The target is a Gp16 family phage-associated protein from Oxalobacteraceae.

Target sequence: MNLSQAAIDAVKQRFFEQGICIGDWARAHEFDAFLVYAVLSGRAKAKRGESHRIAVALGLKPPPELSNTKALQEALFLESDS

Starting nanobody sequence: EVQLVESGGGLVQPGGSLRLSCAASGFTLGDYYMSWVRQAPGKGLEWVSYINGIIGTTNYADSVKGRFTISRDNSKNTLYLQMNSLRAEDTASYYCARINVNRYRADVWGQGTLVTVSS

The two are predicted to dock like this:
Amino acid sequence: MNLSQAAIDAVKQRFFEQGICIGDWARAHEFDAFLVYAVLSGRAKAKRGESHRIAVALGLKPPPELSNTKALQEALFLESDS
Amino acid sequence: EVQLVESGGGLVQPGGSLRLSCAASGFTLGDYYMSWVRQAPGKGLEWVSYINGIIGTTNYADSVKGRFTISRDNSKNTLYLQMNSLRAEDTASYYCARINVNRYRADVWGQGTLVTVSS
């Protein structure tokens, strides 16, 4: 598992300080709340799939598409559903 | 009703400084990756910077590193871009965007604020 316990603890502290309910956060970001809890407990490996996206959203891993300027530009230029 | 509203653009001389603001409503800005994107006249969109919602990790395009600083004030639900040492090539409309990490795309855009760097 590549997730830092110090980074996980920092995320938990931020949730506590801001009064953020983890379940509400998960629903707002369209994640499975049980997987969010698994990532925050350190039990999820977060190597791929939804647990990886959860780890990226929490700031525990850099986004692979967003770590490259070109990939970020492509992600930001997806057609709007106007 | 989720909205982003940019402000703070204007005319500035080369070497000058400007701070852009992006006021968020309808969501908690500190929960999301937020990004600044710019579009020079007649050109495509260029990513400038992002900030991670929870931890606040930042990243920048090479063209602006060392000159621009992305930040936020969660008590005001507002994103900022401090632009220093401005150059003519920084002239663009600047947009803030909310990033949907689950879908890897911007899902909310502001209307933009124009920055003109000219002597």

All structures and outcomes here were computed, and none was confirmed by experiment.

## Variant 1: I55V

I55, in the binder's CDR2 loop, touched the target's V11 and G59. In the I55V variant, the predicted hold on the target was essentially unchanged. The shorter valine kept G59 but lost V11, suggesting that contact was dispensable. The starting design remained the baseline.

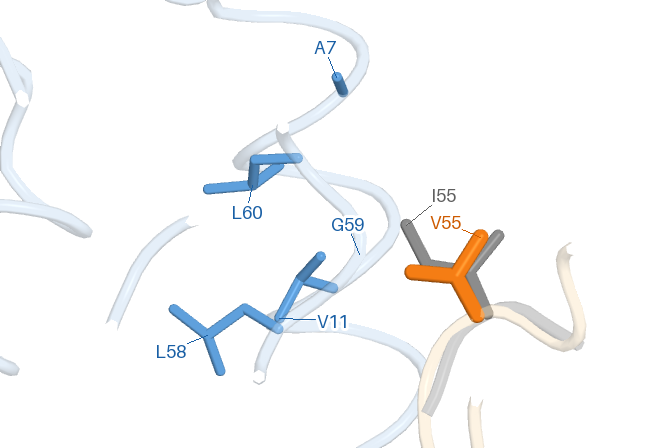
I55V near target V11 and G59, with the old side chain gray, the new one orange and target residues blue. Only one of the repeated predictions is pictured each time, with dashes for its possible hydrogen bonds; the discussion ignores those that don't recur across predictions.

## Variant 2: Y33W/Y104K

Y33 in CDR1 hydrogen-bonded to the backbone of target V56 and lay against V56, A57 and P63. Y104 in CDR3 hydrogen-bonded to target H52 and touched R53 and P64. Modelled binding stayed about the same. Tryptophan added a bond to the target's A57 backbone, lysine traded the tyrosine's contacts for a salt bridge with target E65, and binder I54 lost target L58. Gains and losses may have cancelled.

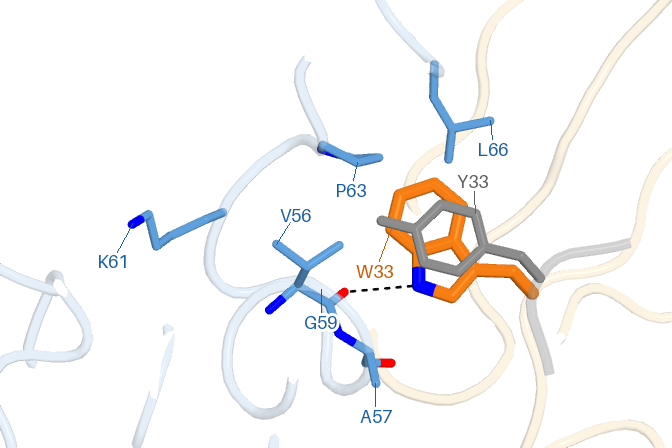
Y33W beside target V56, A57 and P63.

## Variant 3: I54P

I54 in CDR2 nestled among target V11, R14, F15 and L58. With proline there, predicted affinity fell below the baseline. No reliable bound arrangement emerged, so contacts cannot explain the loss, though proline's rigid backbone may have distorted the loop.

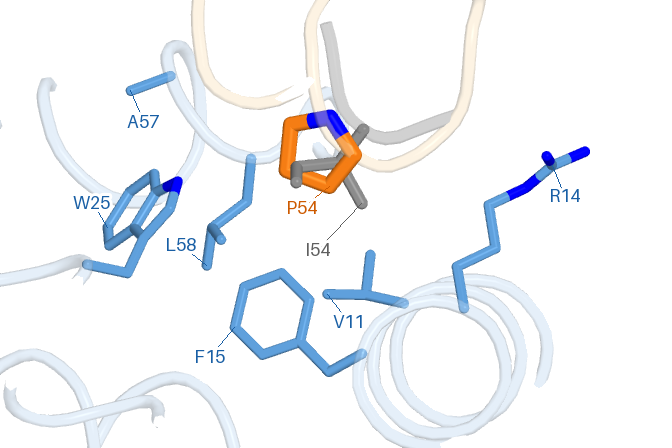
I54P among target V11, R14, F15 and L58.

## Variant 4: Y33K/Y104R

Positive charges replaced the tyrosines facing target V56 and P63 (binder Y33) and target H52 and R53 (binder Y104). The modelled association seemed to deteriorate, and the binder could not be placed with confidence. Losing both rings may have cost too much packing, but neither substitution was tested alone.

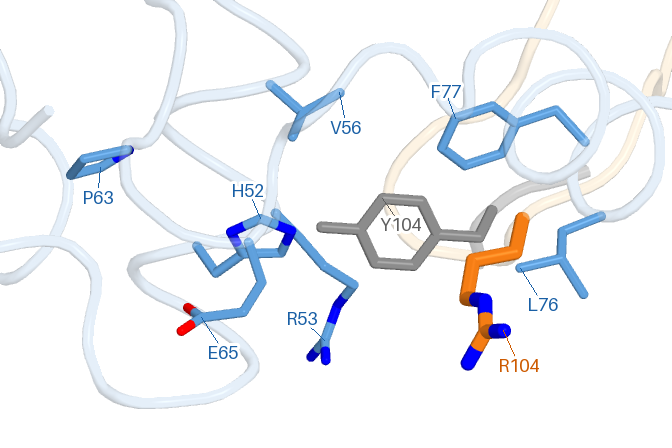
Y104R near target H52, R53 and E65.

## Variant 5: D31V/Y32I

In CDR1, D31 touched target W25 and hydrogen-bonded through its backbone to target H29, which binder Y32 also leaned on. Computed binding was roughly unaltered. Valine reached target I20 as well as W25 and moved its backbone bond to W25, while isoleucine kept the H29 contact. The extra nonpolar contact brought this pair no net benefit.

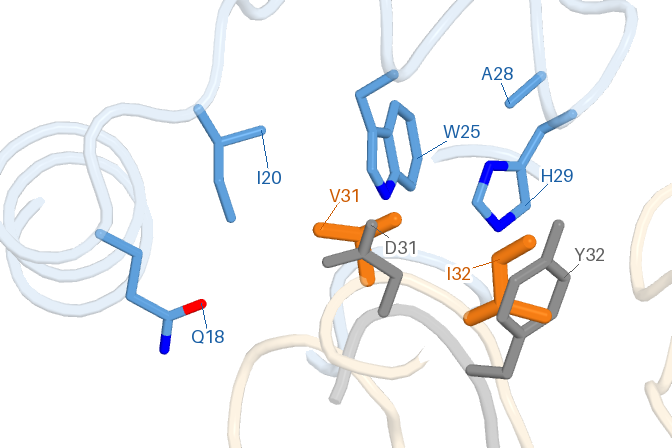
D31V/Y32I alongside target I20, W25 and H29.

## Variant 6: Y50H

Y50 in CDR2 only grazed target P63, L66 and L72. In the Y50H variant, the predicted hold was about the same. Histidine settled against target L66, while binder I54 lost target L58. Such a peripheral position apparently accepted either ring.

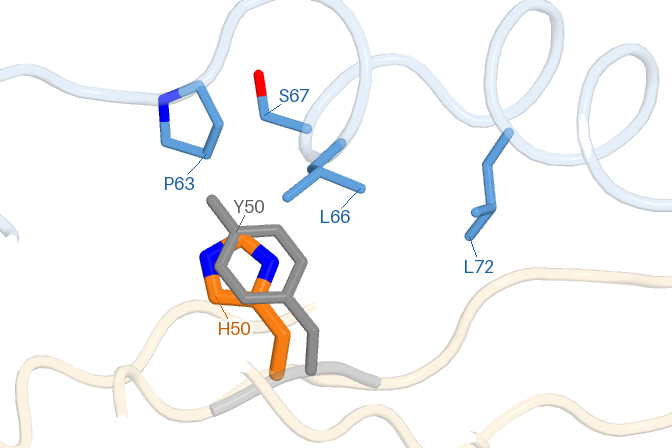
Y50H near target P63, L66 and L72.

## Variant 7: I54L

Leucine replaced the isoleucine facing target V11, R14, F15 and L58. Binding was predicted to persist largely unchanged. Leucine kept all but V11. Elsewhere, binder Y33 and I99 reached target L66, and binder N52 bonded to the backbone of target A57. Unlike proline, leucine probably preserved both the loop's shape and its hydrophobic bulk.

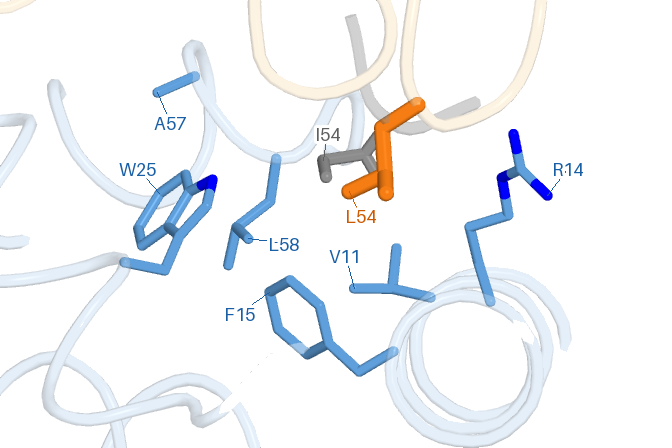
I54L against target R14, F15 and L58.

## Variant 8: N102W

N102 in CDR3 touched target F31 and hydrogen-bonded to target R53. Predicted affinity stayed level with the baseline. Tryptophan spread over target F31, E50 and R53 and bonded to the H29 backbone. Other contacts formed too, but binder R103 lost its salt bridge to target E30 and binder V101 lost target V56, possibly offsetting the gains.

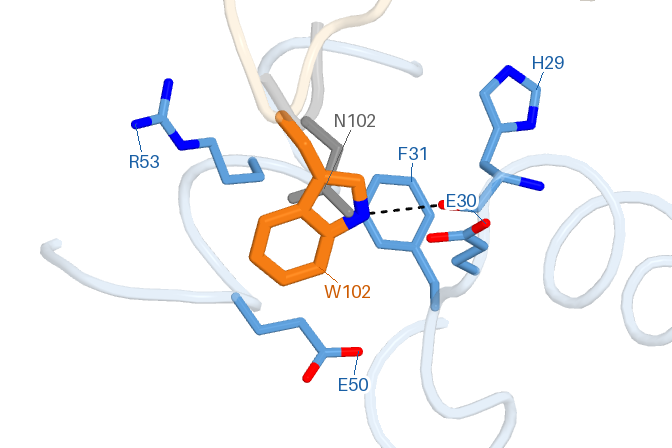
N102W among target H29, F31, E50 and R53.

## Variant 9: Y33L

This substitution removed the tyrosine that bonded to target V56 and covered A57 and P63. The modelled association seemed to hold. Leucine kept only P63, but binder N52, I54 and V101 picked up target G59, W25 and R53, respectively. Those adjustments may have made up for the missing ring.

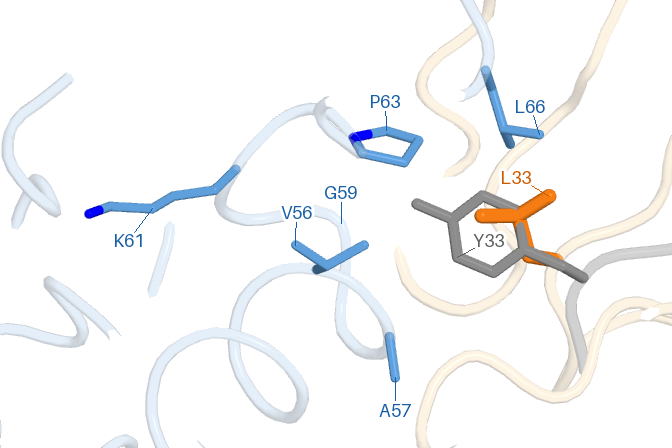
Y33L near target V56, A57 and P63.

## Variant 10: Y32K/Y104K

Lysines replaced Y32, which rested on target H29, and Y104, which met target H52, R53 and P64. Computed binding was weaker, with no trustworthy arrangement of the complex. Y104K had been tolerated alongside Y33W, so suspicion falls on Y32K or on the combination.

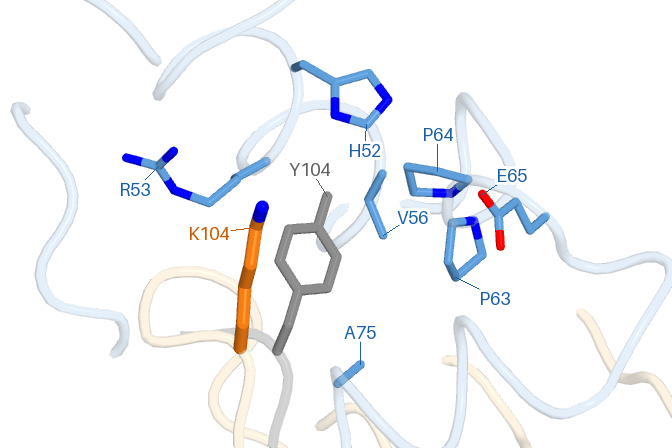
Y104K near target H52, R53, P64 and E65.

## Variant 11: D31I

Binder D31 placed a negative charge beside target W25, with its backbone bonded to target H29. In the D31I variant, the predicted hold was stronger, and this became the baseline.

Isoleucine kept the backbone bond and contacted target I20, W25 and H29. Binder Y32 gained a bond to the target's A28 backbone, while CDR2 gained target A10 and lost L58 and G59. A hydrophobic side chain probably suits this patch better than aspartate, which is costly to pull out of water. Valine's earlier lack of benefit could reflect its smaller size or the accompanying Y32I.

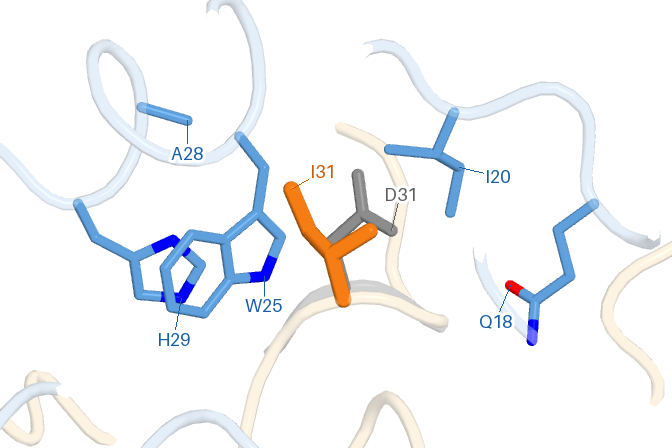
D31I beside target I20, W25 and H29.

## Variant 12: A106Y

A106 in CDR3 scarcely reached target A75 and L76. For the A106Y variant, binding was predicted to improve, and the substitution joined D31I in the baseline.

Tyrosine lay against target L72 and hydrogen-bonded to the backbone of target L66. The binder's framework residues V37 and W47 gained target L72 and S67, and binder N102 bonded to the target's H29 backbone. The larger side chain likely bridged a gap that alanine had left open.

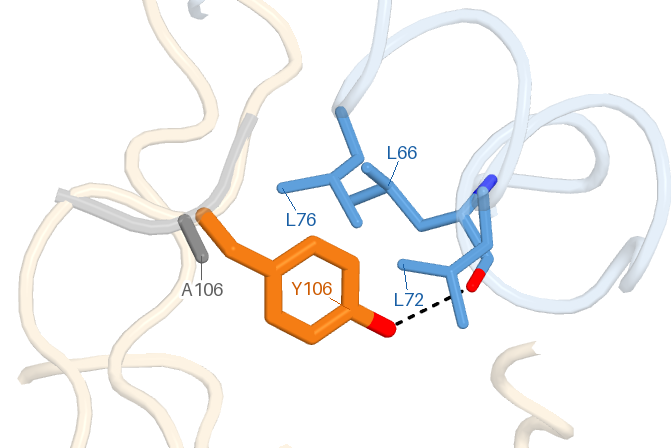
A106Y near target L66, L72 and L76.

## Variant 13: I31T/V101Q

Binder I31 covered target I20, W25 and H29, while V101 in CDR3 sat against target V56 and A57. Predicted affinity fell relative to the baseline. Threonine kept W25 and the backbone bond but lost the other packing. Glutamine bonded to the A57 backbone but gave up V56, and binder Y32 and Y104 lost hydrogen bonds. Both substitutions put polar groups on largely nonpolar surfaces, so either could be responsible.

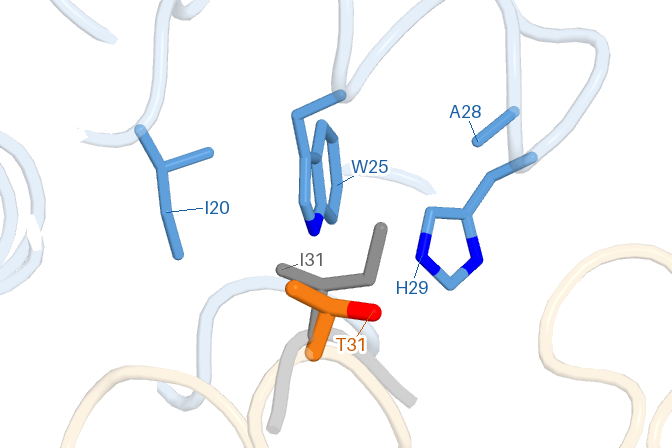
I31T beside target I20, W25 and H29.

## Variant 14: I55V

In the updated baseline, I55 touched target A10 and V11, and its backbone bonded to target R14. With I55V, the modelled association seemed to hold. Valine kept only the backbone bond, again suggesting that packing here mattered little. Binder Y106 lost its bond to target L66, while binder Y50 gained contact with that residue.

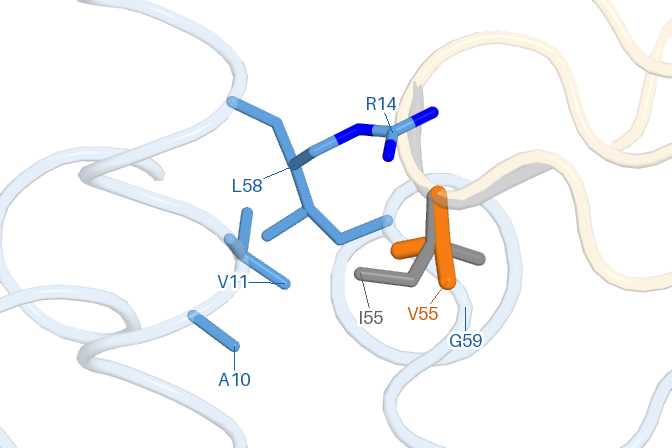
I55V near target A10, V11 and R14.

## Variant 15: Y104F

Binder Y104 hydrogen-bonded to target H52 and now touched R53 and L66. Computed binding was essentially unaltered by removing its hydroxyl. Phenylalanine retained only the R53 contact, so the bond to H52 appeared expendable.

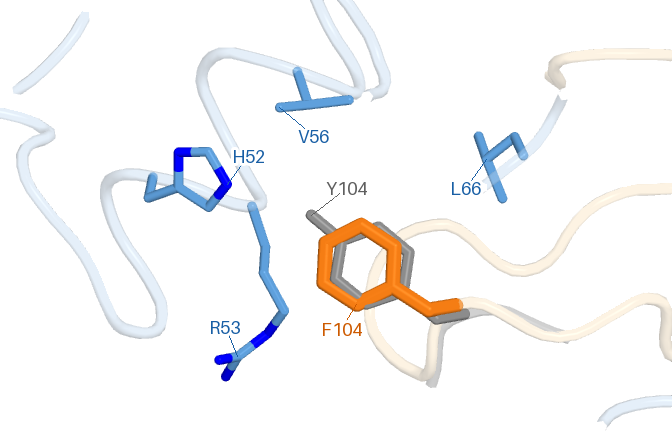
Y104F near target H52, R53 and L66.

## Variant 16: N102R

Binder N102 touched target F31 and bonded to R53 and the backbones of H29 and E30. In the N102R variant, the predicted hold was about the same. Arginine lay along E30 and F31, keeping the backbone-mediated bonds with E30 and R53 but losing the others. As with tryptophan, the site seemed able to exchange one set of contacts for another.

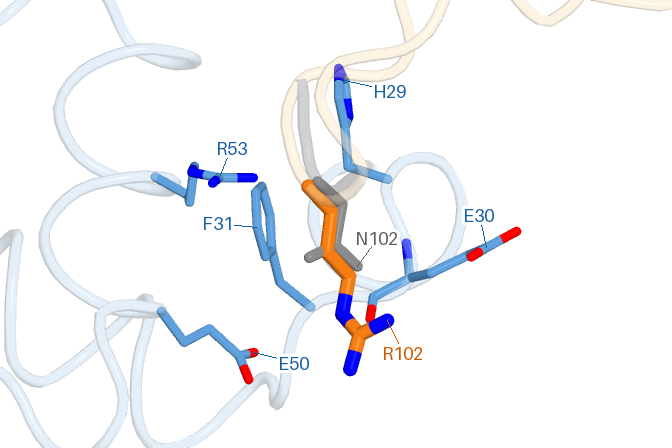
N102R beside target E30, F31 and R53.

## Variant 17: Y32P/Y33T

Binder Y32 bonded to the backbone of target A28 and touched H29, while binder Y33 engaged target V56, A57 and P63. Predicted binding deteriorated sharply. Proline only brushed H29, threonine made no lasting contact, and binder I31, I55 and N102 lost hydrogen bonds. New CDR2 contacts with target G59 did not compensate. Removing both rings while constraining the backbone probably unseated CDR1, though the two effects cannot be separated.

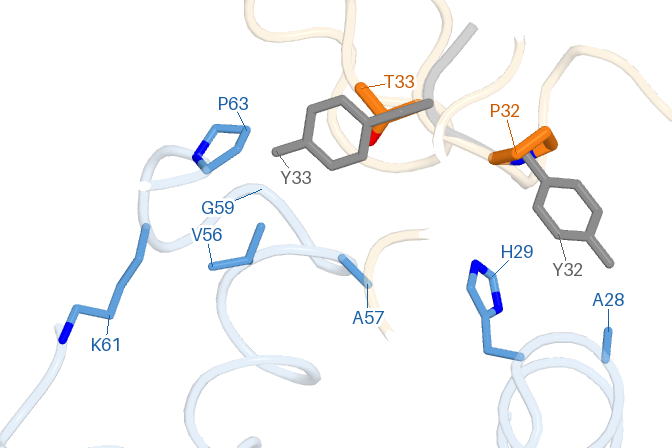
Y32P/Y33T near target A28, H29, V56 and P63.

## Variant 18: Y33W/I54L

Binder Y33 lay against target V56, A57 and P63, and binder I54 now touched target R14, F15 and W25. Predicted affinity rose above the baseline, and both substitutions were kept.

Tryptophan preserved the bond to the V56 backbone and covered target G59, P62 and P63, while leucine retained R14 and F15. Binder V101 and Y106 gained target R53 and L66, although binder I31 and N102 each gave up a contact. A broad aromatic ring against prolines is a plausible benefit. Still, each substitution had appeared in an earlier neutral variant, so the gain may depend on their pairing or on the D31I/A106Y background.

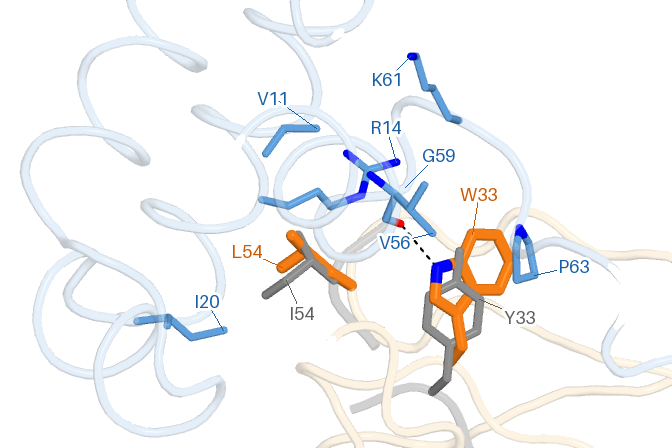
Y33W/I54L near target R14, V56, G59 and P63.

## The final design

The best design was D31I/Y33W/I54L/A106Y. Its predicted binding was far better than the starting nanobody's, with moderate confidence in the modelled interface.

Final sequence: EVQLVESGGGLVQPGGSLRLSCAASGFTLGIYWMSWVRQAPGKGLEWVSYINGLIGTTNYADSVKGRFTISRDNSKNTLYLQMNSLRAEDTASYYCARINVNRYRYDVWGQGTLVTVSS

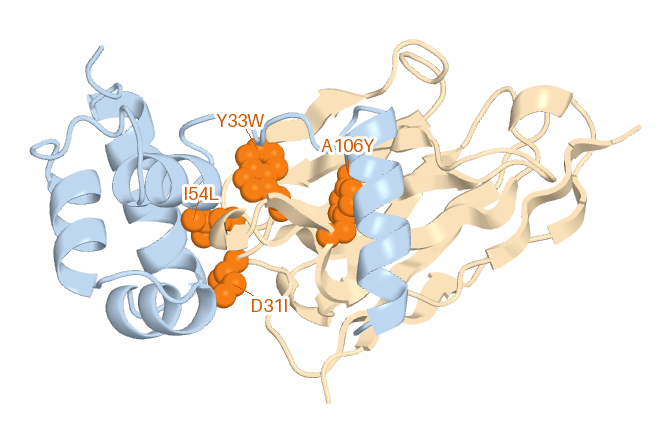
The final complex, with the target pale blue, the binder pale orange and the substituted side chains as orange spheres.

## What this target wants

The predictions most clearly favor a hydrophobic isoleucine at binder position 31, against target I20 and W25, and a tyrosine at 106, reaching target L66 and L72. On that background, they favor tryptophan at 33, over target P62 and P63, together with leucine at 54, against target R14 and F15.

Around these positions, the best models retain a bulky residue at binder position 32 against target H29, a nonpolar valine at 101 against target V56 and A57, and binder R103 paired with target E30. Binder positions 50, 55 and 102 look tolerant, and 104 does not appear to need its hydroxyl.

The predictions disfavor proline at 54 and several paired changes: proline and threonine at 32 and 33, polar residues at 31 and 101, and positive charges replacing Y104 and either CDR1 tyrosine. Overall, they favor covering the target's nonpolar patches while preserving the shape of the binder's loops.